# Fitting a minibinder to the strands and loops of a DUF3833 protein

This site posed a problem of mixed chemistry. Its strands and loops displayed aromatic and aliphatic side chains right beside charged ones, so a binder had to cover greasy surface while leaving those charges with water or a suitable partner.

The target was a DUF3833 domain-containing protein from Pseudomonadota: MKPEDYANTTPALDLEAYFTGNVRAWGLFQDRFGKVRRQFTVDIRGYAEDGEQVLEEDFVYLDGEQDRRVWRLKRLDEHTYEGRAADVDGVAVGKLYGQAFNFRYVLNLPIGTRVVKVNFDDWMFMHEDGVLVNRAVMSKFGIRLGEVTLFFQKRDHDPV

The starting design was a helical minibinder of 92 residues: DYFDEDDPELLKKFGYPGEDYEDFLRRFLNTDFFKEFLRRLKENADKIKTEEDLFRFVSRFADRLDLPPEKKFVVLLGMLFKAEVYLEELRQ

This is the structural model for those sequences.
């Protein structure tokens, strides 16, 4: 599937508007055999700064591990974004059409004394009521190593 | 002997934590099979130019193993990671 296939689909994702303010995500990692291996939450605070959308992400894993990533996203045109983060190699590329955002990047993953580059191909789909769903494929060596599923909820209108 | 401090972190990061997976990988990395794999890797190092080349090479060896799928995947990860490090060291 290609991002352009989702042109004119609804509800349309307004990436900057969705990620302005507080968003919470719930996620899991499945290995190549479909078994859930890790689970986590992400608290995201987004805001505009100097013509870029900034996403401050705080990860908490079920096993107690914590991590932090700050994305800076720049809109290049109607459909195209570029993103940068400290643990991302080079420039991430995003394509936005209708309800869908495809975001591709290389993550510098620390493993003991080494840093390992892994590829991510994220597909986000906007739903009603502030719900955004992401499905990501993690790959290396030309093979799929696993998948990440994330469920996002806009916190600014969430009932108690 | 080939099992080092990076291996537990590799296993944990991909969702295979704990002593059982670590012990299994440690035993595998000390087999004559793995040592022969490294010997053959060294002999063919000039033919392995991409990550895809490396995967194909490693897969031919891993496919010979009669293991349950998850253990075969643990071995595959271990072999790929060790092979990548080994090739880097050879080329320095």
């Amino acid at each position: 599937m290609k991002p352009e296939d989702y042109a004119n689909t609804t509800p349309a994702l307004d990436l900057e508007a969705y990620f302005t303010g507080n968003v919470r995500a719930w996620g899991l990692f499945q290995d190549r055999f479909g078994k859930v291996r890790r689970q986590f939450t992400v608290d995201i605070r987004g805001y505009a700064e100097d013509g870029e959308q900034v996403l401050e992400e705080d990860f908490v894993y079920l096993d107690g591990e914590q991590d932090r990533r700050v994305w800076r996203l720049k809109r290049l045109d109607e459909h195209t974004y570029e993103g940068r983060a400290a643990d991302v190699d080079g420039v991430a590329v995003g394509k936005l059409y209708g309800q869908a955002f495809n975001f591709r990047y290389v993550l510098n993953l620390p493993i003991g004394t080494r840093v390992v580059k892994v590829n991510f191909d994220d597909w986000m789909f906007m739903h009603e009521d502030g719900v955004l769903v992401n499905r990501a494929v993690m790959s290396k060596f030309g093979i799929r190593l696993g998948e990440v599923t994330l469920f996002f909820q806009k916190r600014d209108h969430d009932p108690v | 002997d080939y099992f080092d401090e990076d291996d537990p972190e590799l296993l944990k990061k991909f969702g295979y934590p704990g002593e059982d997976y670590e012990d299994f990988l440690r035993r595998f990395l000390n087999t004559d099979f793995f040592k022969e794999f490294l010997r053959r890797l060294k002999e063919n190092a000039d033919k392995i130019k991409t990550e895809e080349d490396l995967f194909r090479f490693v897969s031919r060896f891993a496919d010979r193993l009669d293991l349950p799928p998850e253990k075969k995947f643990v071995v595959l990860l271990g072999m790929l990671f060790k092979a990548e490090v080994y090739l880097e060291e050879l080329r320095q």

All structures and outcomes here were computed from models of the interface, not measured. Each candidate was built on the current lead, initially the starting design, and compared with it. Substitutions always refer to the binder.

## 1. L80M

Leu80, in the binder's fifth helix, rested against the target's loop residue Phe141. Methionine in its place was predicted to impair binding. It still reached Phe141, but the binder's Glu51 and Glu52 lost their packing against the target's Lys140 and Gly142. The longer, more flexible chain may have seated that loop less well.

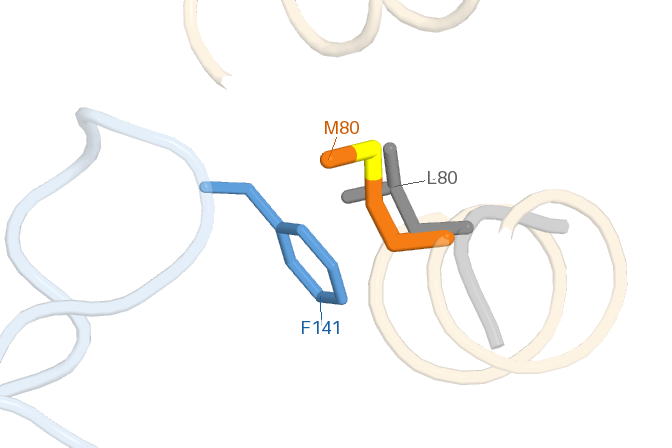
L80M beside Phe141, with the old side chain gray, the new one orange and target residues blue. Each close-up shows one of several predicted models, with close polar atoms joined by dashes; only those that persist from model to model count as bonds in the text.

## 2. L80Y

The same leucine next to the target's Phe141 became tyrosine, and the modelled interaction got much weaker. The ring touched Phe141, yet the binder's Glu5, Glu9 and Glu51 all lost contacts. Its bulk probably disturbed the fit well beyond its own position.

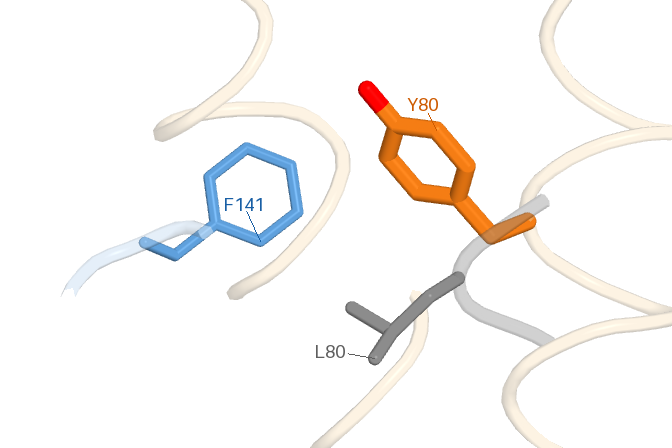
L80Y with the target's Phe141.

## 3. E84M and V85G

In the fifth helix, Glu84 formed salt bridges with the target's Arg114 and Lys140 and touched Phe141, while Val85 leaned on Arg114. Replacing both left the prediction essentially level. Met84 lay against Lys140 and Phe141, and Gly85 scarcely reached Arg114. Nonpolar packing may have compensated for the lost bridges, or the two substitutions may have offset each other. Neither was kept.

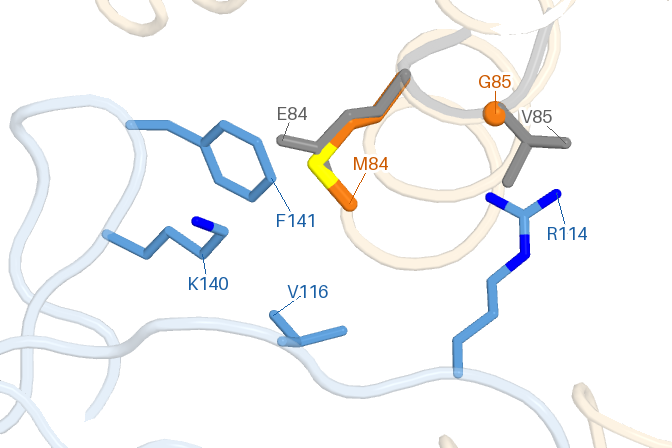
E84M and V85G with the target's Arg114, Val116, Lys140 and Phe141.

## 4. E51P and E52T

Glu51, in the binder's fourth helix, packed against the target's Lys140 and Phe141, forming a salt bridge to the lysine and a hydrogen bond to the phenylalanine's backbone. Glu52 touched the target's Gly142. The double substitution underperformed in silico. Pro51 retained only the Phe141 packing, and Thr52 grazed the loop. Lost polar bonds were a plausible cause, though neither substitution could be singled out.

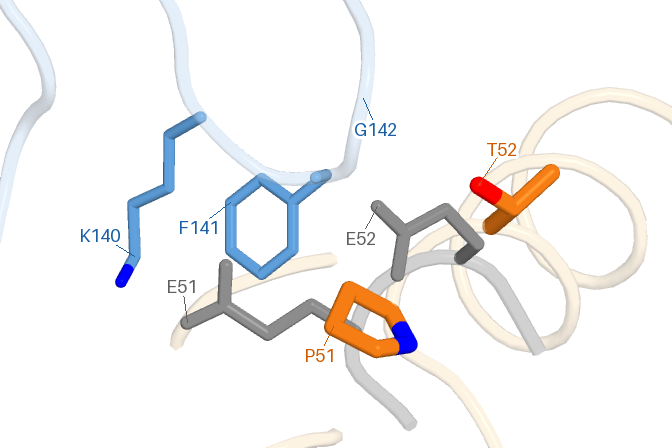
E51P and E52T with the target's Lys140, Phe141 and Gly142.

## 5. D6H and F55V

Asp6, in the first helix, lay along the target's Gly112, Thr113 and Arg114, hydrogen-bonding to the side chain and backbone of Thr113. Phe55, in the fourth, covered the target's Phe141 and Ile143. This candidate came out behind in the prediction. His6 moved toward Ile111 without the Thr113 bonds, and Val55 no longer reached Ile143. Either substitution could have been responsible.

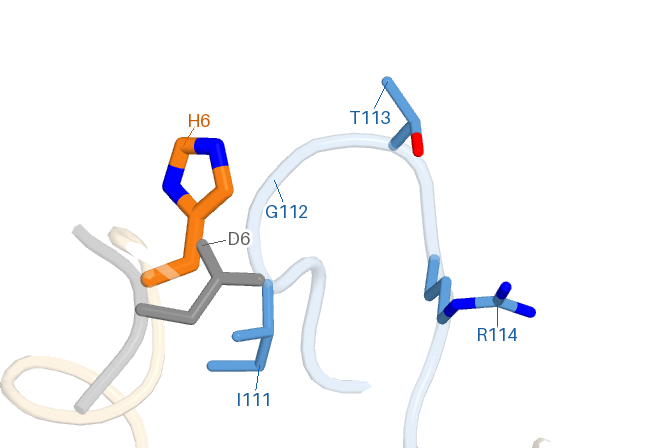
D6H with the target's Ile111, Gly112, Thr113 and Arg114.

## 6. E51Y

Here only Glu51, the partner of the target's Lys140 and Phe141, was exchanged. Tyrosine was computed to be unfavorable. It hydrogen-bonded to Lys140 and packed against Phe141, but the salt bridge and backbone bond disappeared. A bulky neutral ring seemed a poorer match for the lysine than a carboxylate.

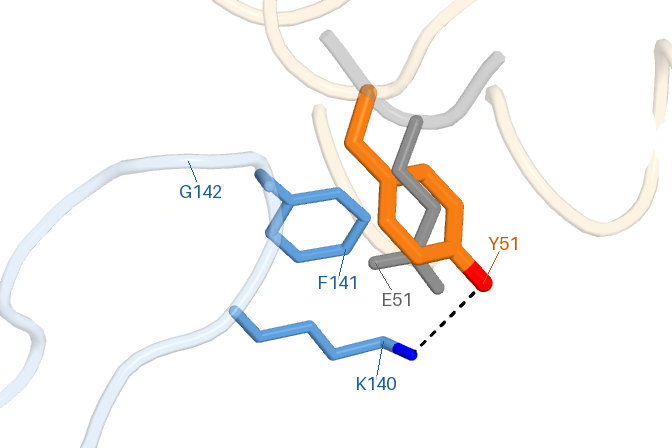
E51Y with the target's Lys140, Phe141 and Gly142.

## 7. F55I

Isoleucine replaced the binder's Phe55 against the target's Phe141 and Ile143. It was predicted to impair binding severely. Both contacts survived, although the binder's Glu51 and Glu52 lost packing nearby. Isoleucine, like valine, branches close to the backbone, which may have suited this helical position poorly despite its hydrophobicity.

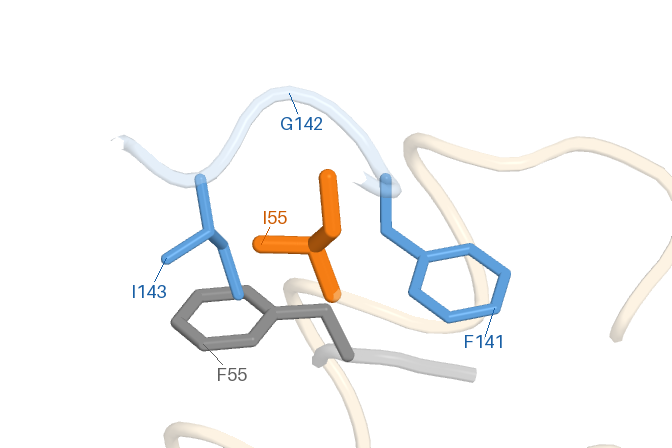
F55I with the target's Phe141, Gly142 and Ile143.

## 8. E9R

Glu9, in the first helix, sat against the target's Ile111 and Gly112. With the charge reversed, the modelled interaction got weaker. Arg9 kept the same neighbors, but the binder's Glu5 and Asp6 stopped packing against the target's Thr113. A positive charge may have been unwelcome near a loop that also carried Arg114.

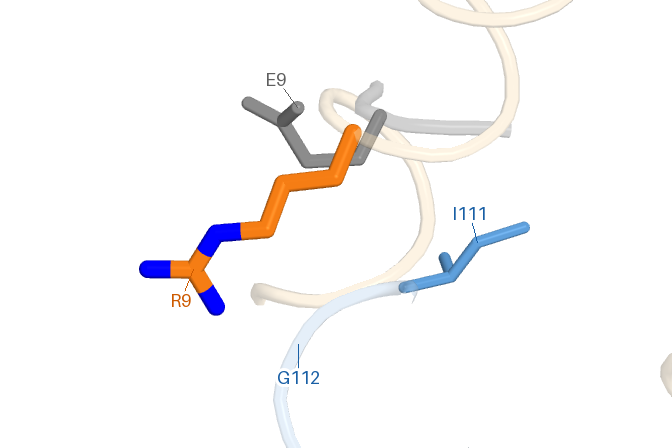
E9R with the target's Ile111 and Gly112.

## 9. F81E

Phe81, in the fifth helix, covered the target's strand residue Val116. The glutamate candidate fell far behind in the prediction. No reliable binding arrangement emerged, so its contacts could not be read. Putting a charge against a nonpolar patch was probably costly, because it would shed water without gaining a partner.

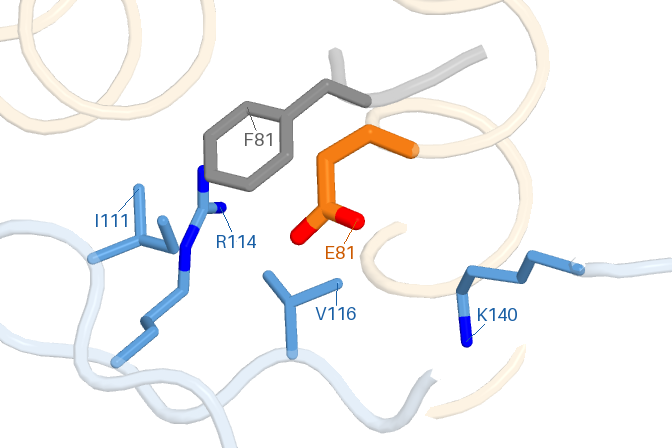
F81E with the target's Ile111, Arg114, Val116 and Lys140.

## 10. L10R and F55G

The binder's Leu10 met the target's Ile111, and Phe55 met Phe141 and Ile143. Together, these substitutions were computed to be unfavorable. Arg10 still touched Ile111, while Gly55 hardly reached its former partners. The binder also shifted, and its Asp6 lost the hydrogen bonds to the target's Thr113. A charge beside Ile111 might have caused that movement, but it was not tested alone.

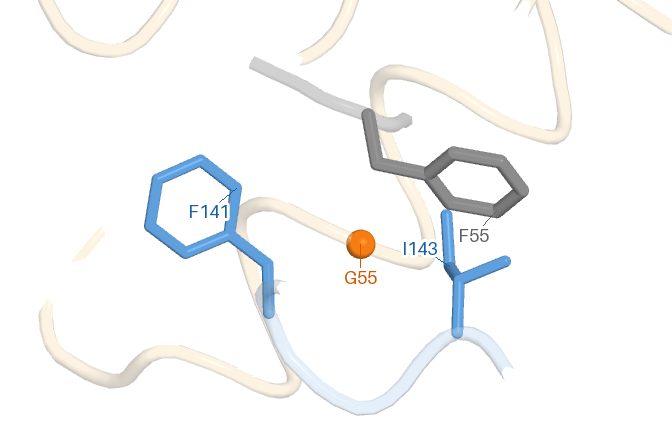
F55G with the target's Phe141 and Ile143.

## 11. F73Y

Phe73, in the fifth helix, nestled among the target's Arg32, Phe33 and Leu145. Adding a hydroxyl made no appreciable difference in silico. Tyr73 packed against Asp31, Arg32 and Phe33 and hydrogen-bonded to the Leu145 backbone. That bond perhaps only repaid the cost of taking the hydroxyl out of water. The current lead kept phenylalanine.

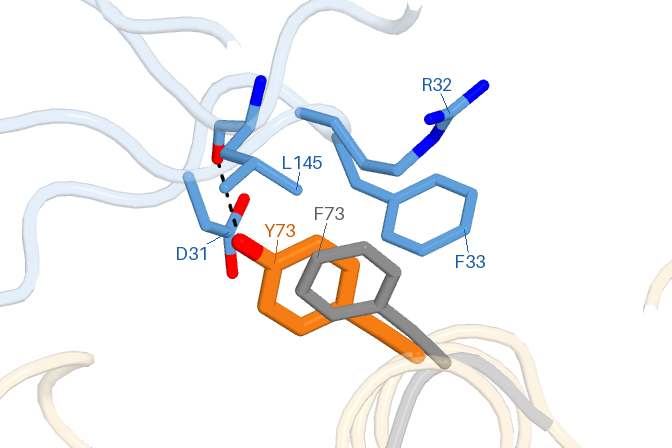
F73Y with the target's Asp31, Arg32, Phe33 and Leu145.

## 12. L80N and E88F

Leu80 bordered the target's Phe141, whereas Glu88, farther along the same helix, had no consistent target contact. This pair underperformed badly in silico. Asn80 still touched Phe141, Phe88 found no lasting partner, and contacts rearranged along the binder's first helix. A polar amide at a greasy spot was a likely liability, although Phe88 may have contributed.

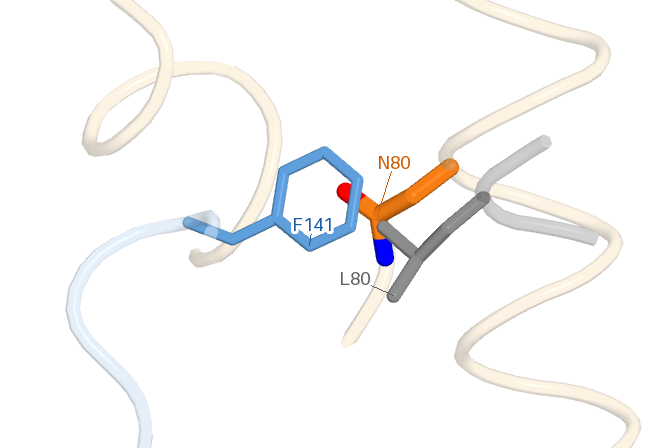
L80N with the target's Phe141.

## 13. D6H and F81Y

The binder's Asp6 held the target's Thr113 loop, and Phe81 lay over Val116. Changing both was predicted to impair binding. This time His6 preserved the Thr113 bonds, and both new residues hydrogen-bonded to the target's Arg114, with Tyr81 still on Val116. The binder's Glu5, Glu9 and Glu52 lost packing, but the contacts gave no clear explanation. Extra hydrogen bonds did not guarantee a gain.

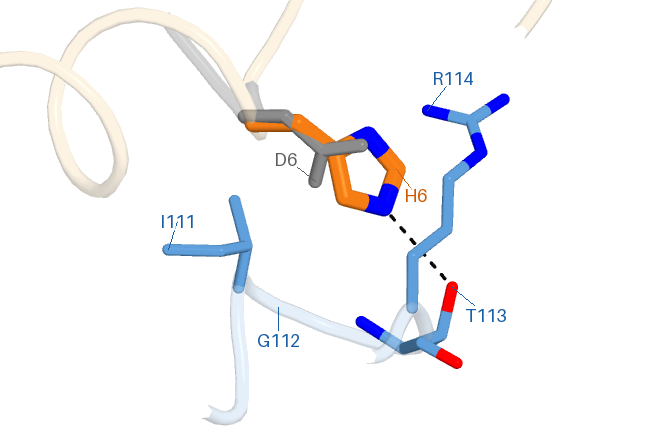
D6H with the target's Ile111, Gly112, Thr113 and Arg114.

## 14. V85A

Val85, which leaned on the target's Arg114, was trimmed to alanine. The modelled interaction got stronger, and this candidate became the current lead. Ala85 still touched Arg114, so the contacts did not explain the gain. Alanine favors helices more than valine or the glycine tried earlier, and it may also have left the arginine more room.

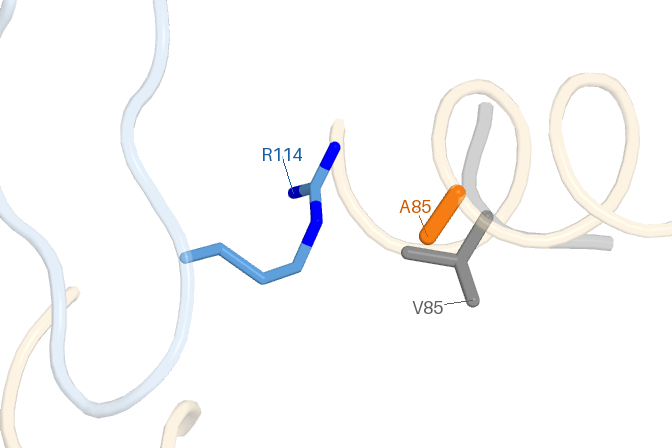
V85A with the target's Arg114.

## 15. Y21H and F55G

Tyr21, in the binder's second helix, only brushed the target's Arg37, while Phe55 packed against Phe141 and Ile143. This candidate outperformed the current lead in silico, and both substitutions were carried forward.

His21 made no lasting contact and Gly55 very little. Elsewhere, the binder's Val58, Lys72 and Lys13 gained packing against the target's Ile143, Phe33 and Ile111, respectively, while its Glu51 lost the salt bridge and backbone bond. Removing the ring may have let the helices settle differently. Since F55G had fared worse alongside L10R, context evidently mattered, and neither substitution could take sole credit.

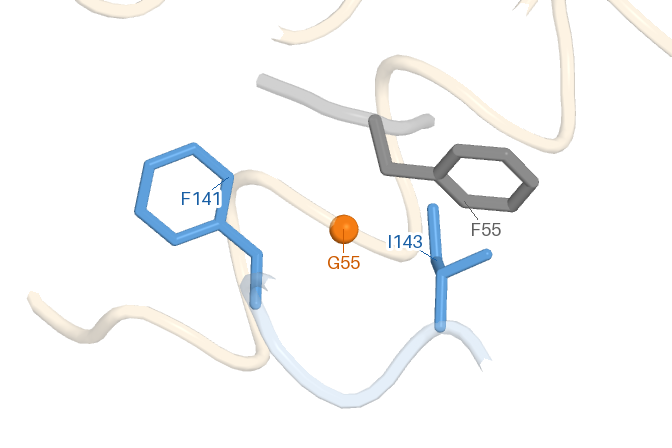
F55G with the target's Phe141 and Ile143.

## 16. D6E and F14A

In the current lead, Asp6 still bonded to the target's Thr113. Phe14, also in the first helix, filled a patch formed by the target's Phe29, Leu109, Met138 and Leu145. The pair was computed to be strongly unfavorable. Glu6 kept the hydrogen bonds, but Ala14 merely skimmed Phe29 and Arg37. The vacated patch was the likelier cause, though the substitutions were not separated.

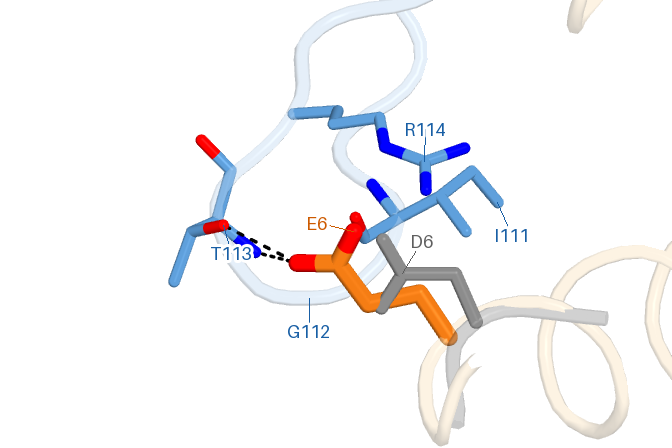
D6E with the target's Ile111, Gly112, Thr113 and Arg114.

## 17. F14E

Phe14 alone was now replaced, putting glutamate where the ring had met the target's Phe29, Leu109, Met138 and Leu145. Predicted binding weakened sharply. Glu14 touched only Ile111, and the binder's Tyr16 lost its hydrogen bond to the target's Asp31. As with alanine, the hydrophobic patch lost its cover, suggesting that it needed a large nonpolar side chain.

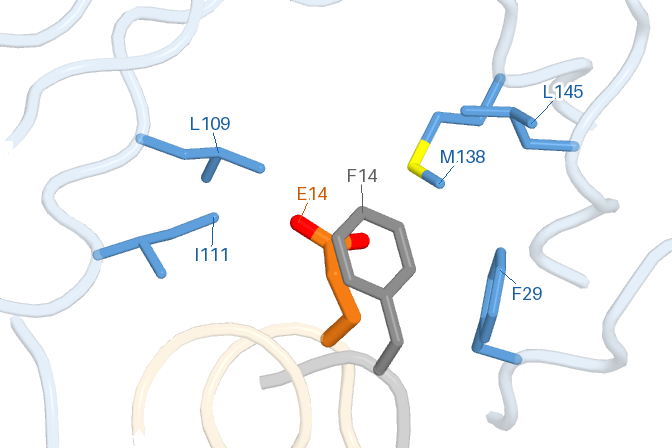
F14E with the target's Phe29, Leu109, Ile111, Met138 and Leu145.

## 18. L76I

Leu76, in the fifth helix, packed against the target's Ile143. Its isomer came out behind in the prediction. Ile76 made only glancing contact with Ile143 and Arg32. Moving the branch toward the backbone probably cost the reach that leucine had provided.

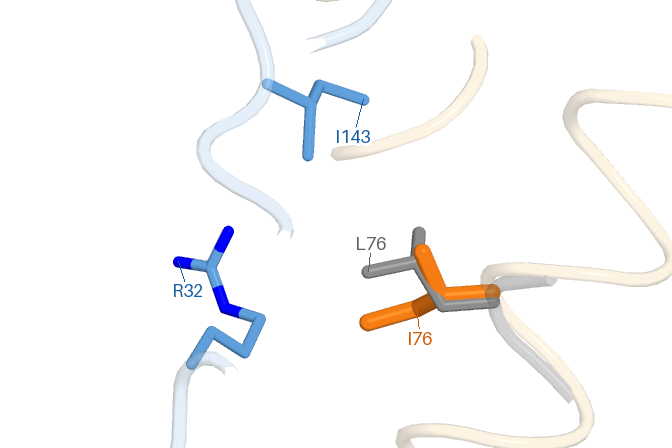
L76I with the target's Arg32 and Ile143.

## The final design

Candidate 15 was the overall best, carrying Y21H, F55G and V85A. It was predicted to bind far better than the starting design, with a confidently modelled interface.

Its sequence was: DYFDEDDPELLKKFGYPGEDHEDFLRRFLNTDFFKEFLRRLKENADKIKTEEDLGRFVSRFADRLDLPPEKKFVVLLGMLFKAEAYLEELRQ

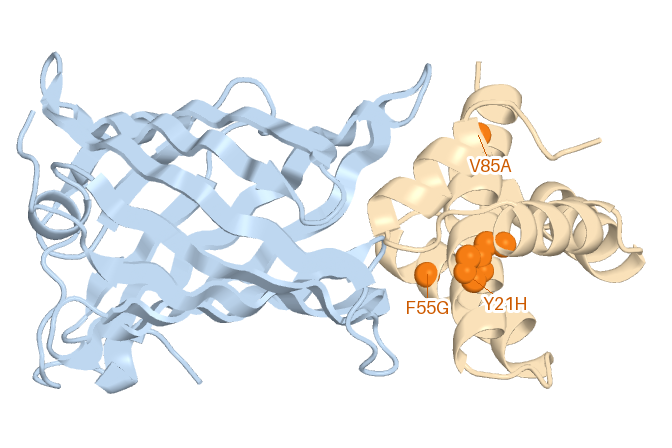
The final complex, with the target pale blue, the binder pale orange and side chains that differ from the start as orange spheres.

## What this target wants from a binder

The predictions favored well-fitted nonpolar side chains at the heart of the interface. The binder's Phe14 covered the target's Phe29, Leu109, Met138 and Leu145, and Phe81 covered Val116. Leucine was preferred at binder positions 76 and 80, both against the target's Ile143 in the final model. Position 73 accepted phenylalanine or tyrosine beside the target's Phe33.

Around that core, the models favored keeping the binder's Asp6 and Glu9 at the target's Ile111–Arg114 stretch, and Glu51 over tyrosine near Lys140. The final model also paired the binder's Lys13, Glu70, Glu84 and Glu88 with the target's Glu65, Arg37, Lys140 and Arg114, respectively, although individual salt bridges were not always essential. Small residues suited binder position 85 and, in combination with His21, position 55.

The predictions argued against glutamate at binder positions 14 and 81, arginine at 9, a longer or bulkier residue at 80, and branching near the backbone at 55 and 76.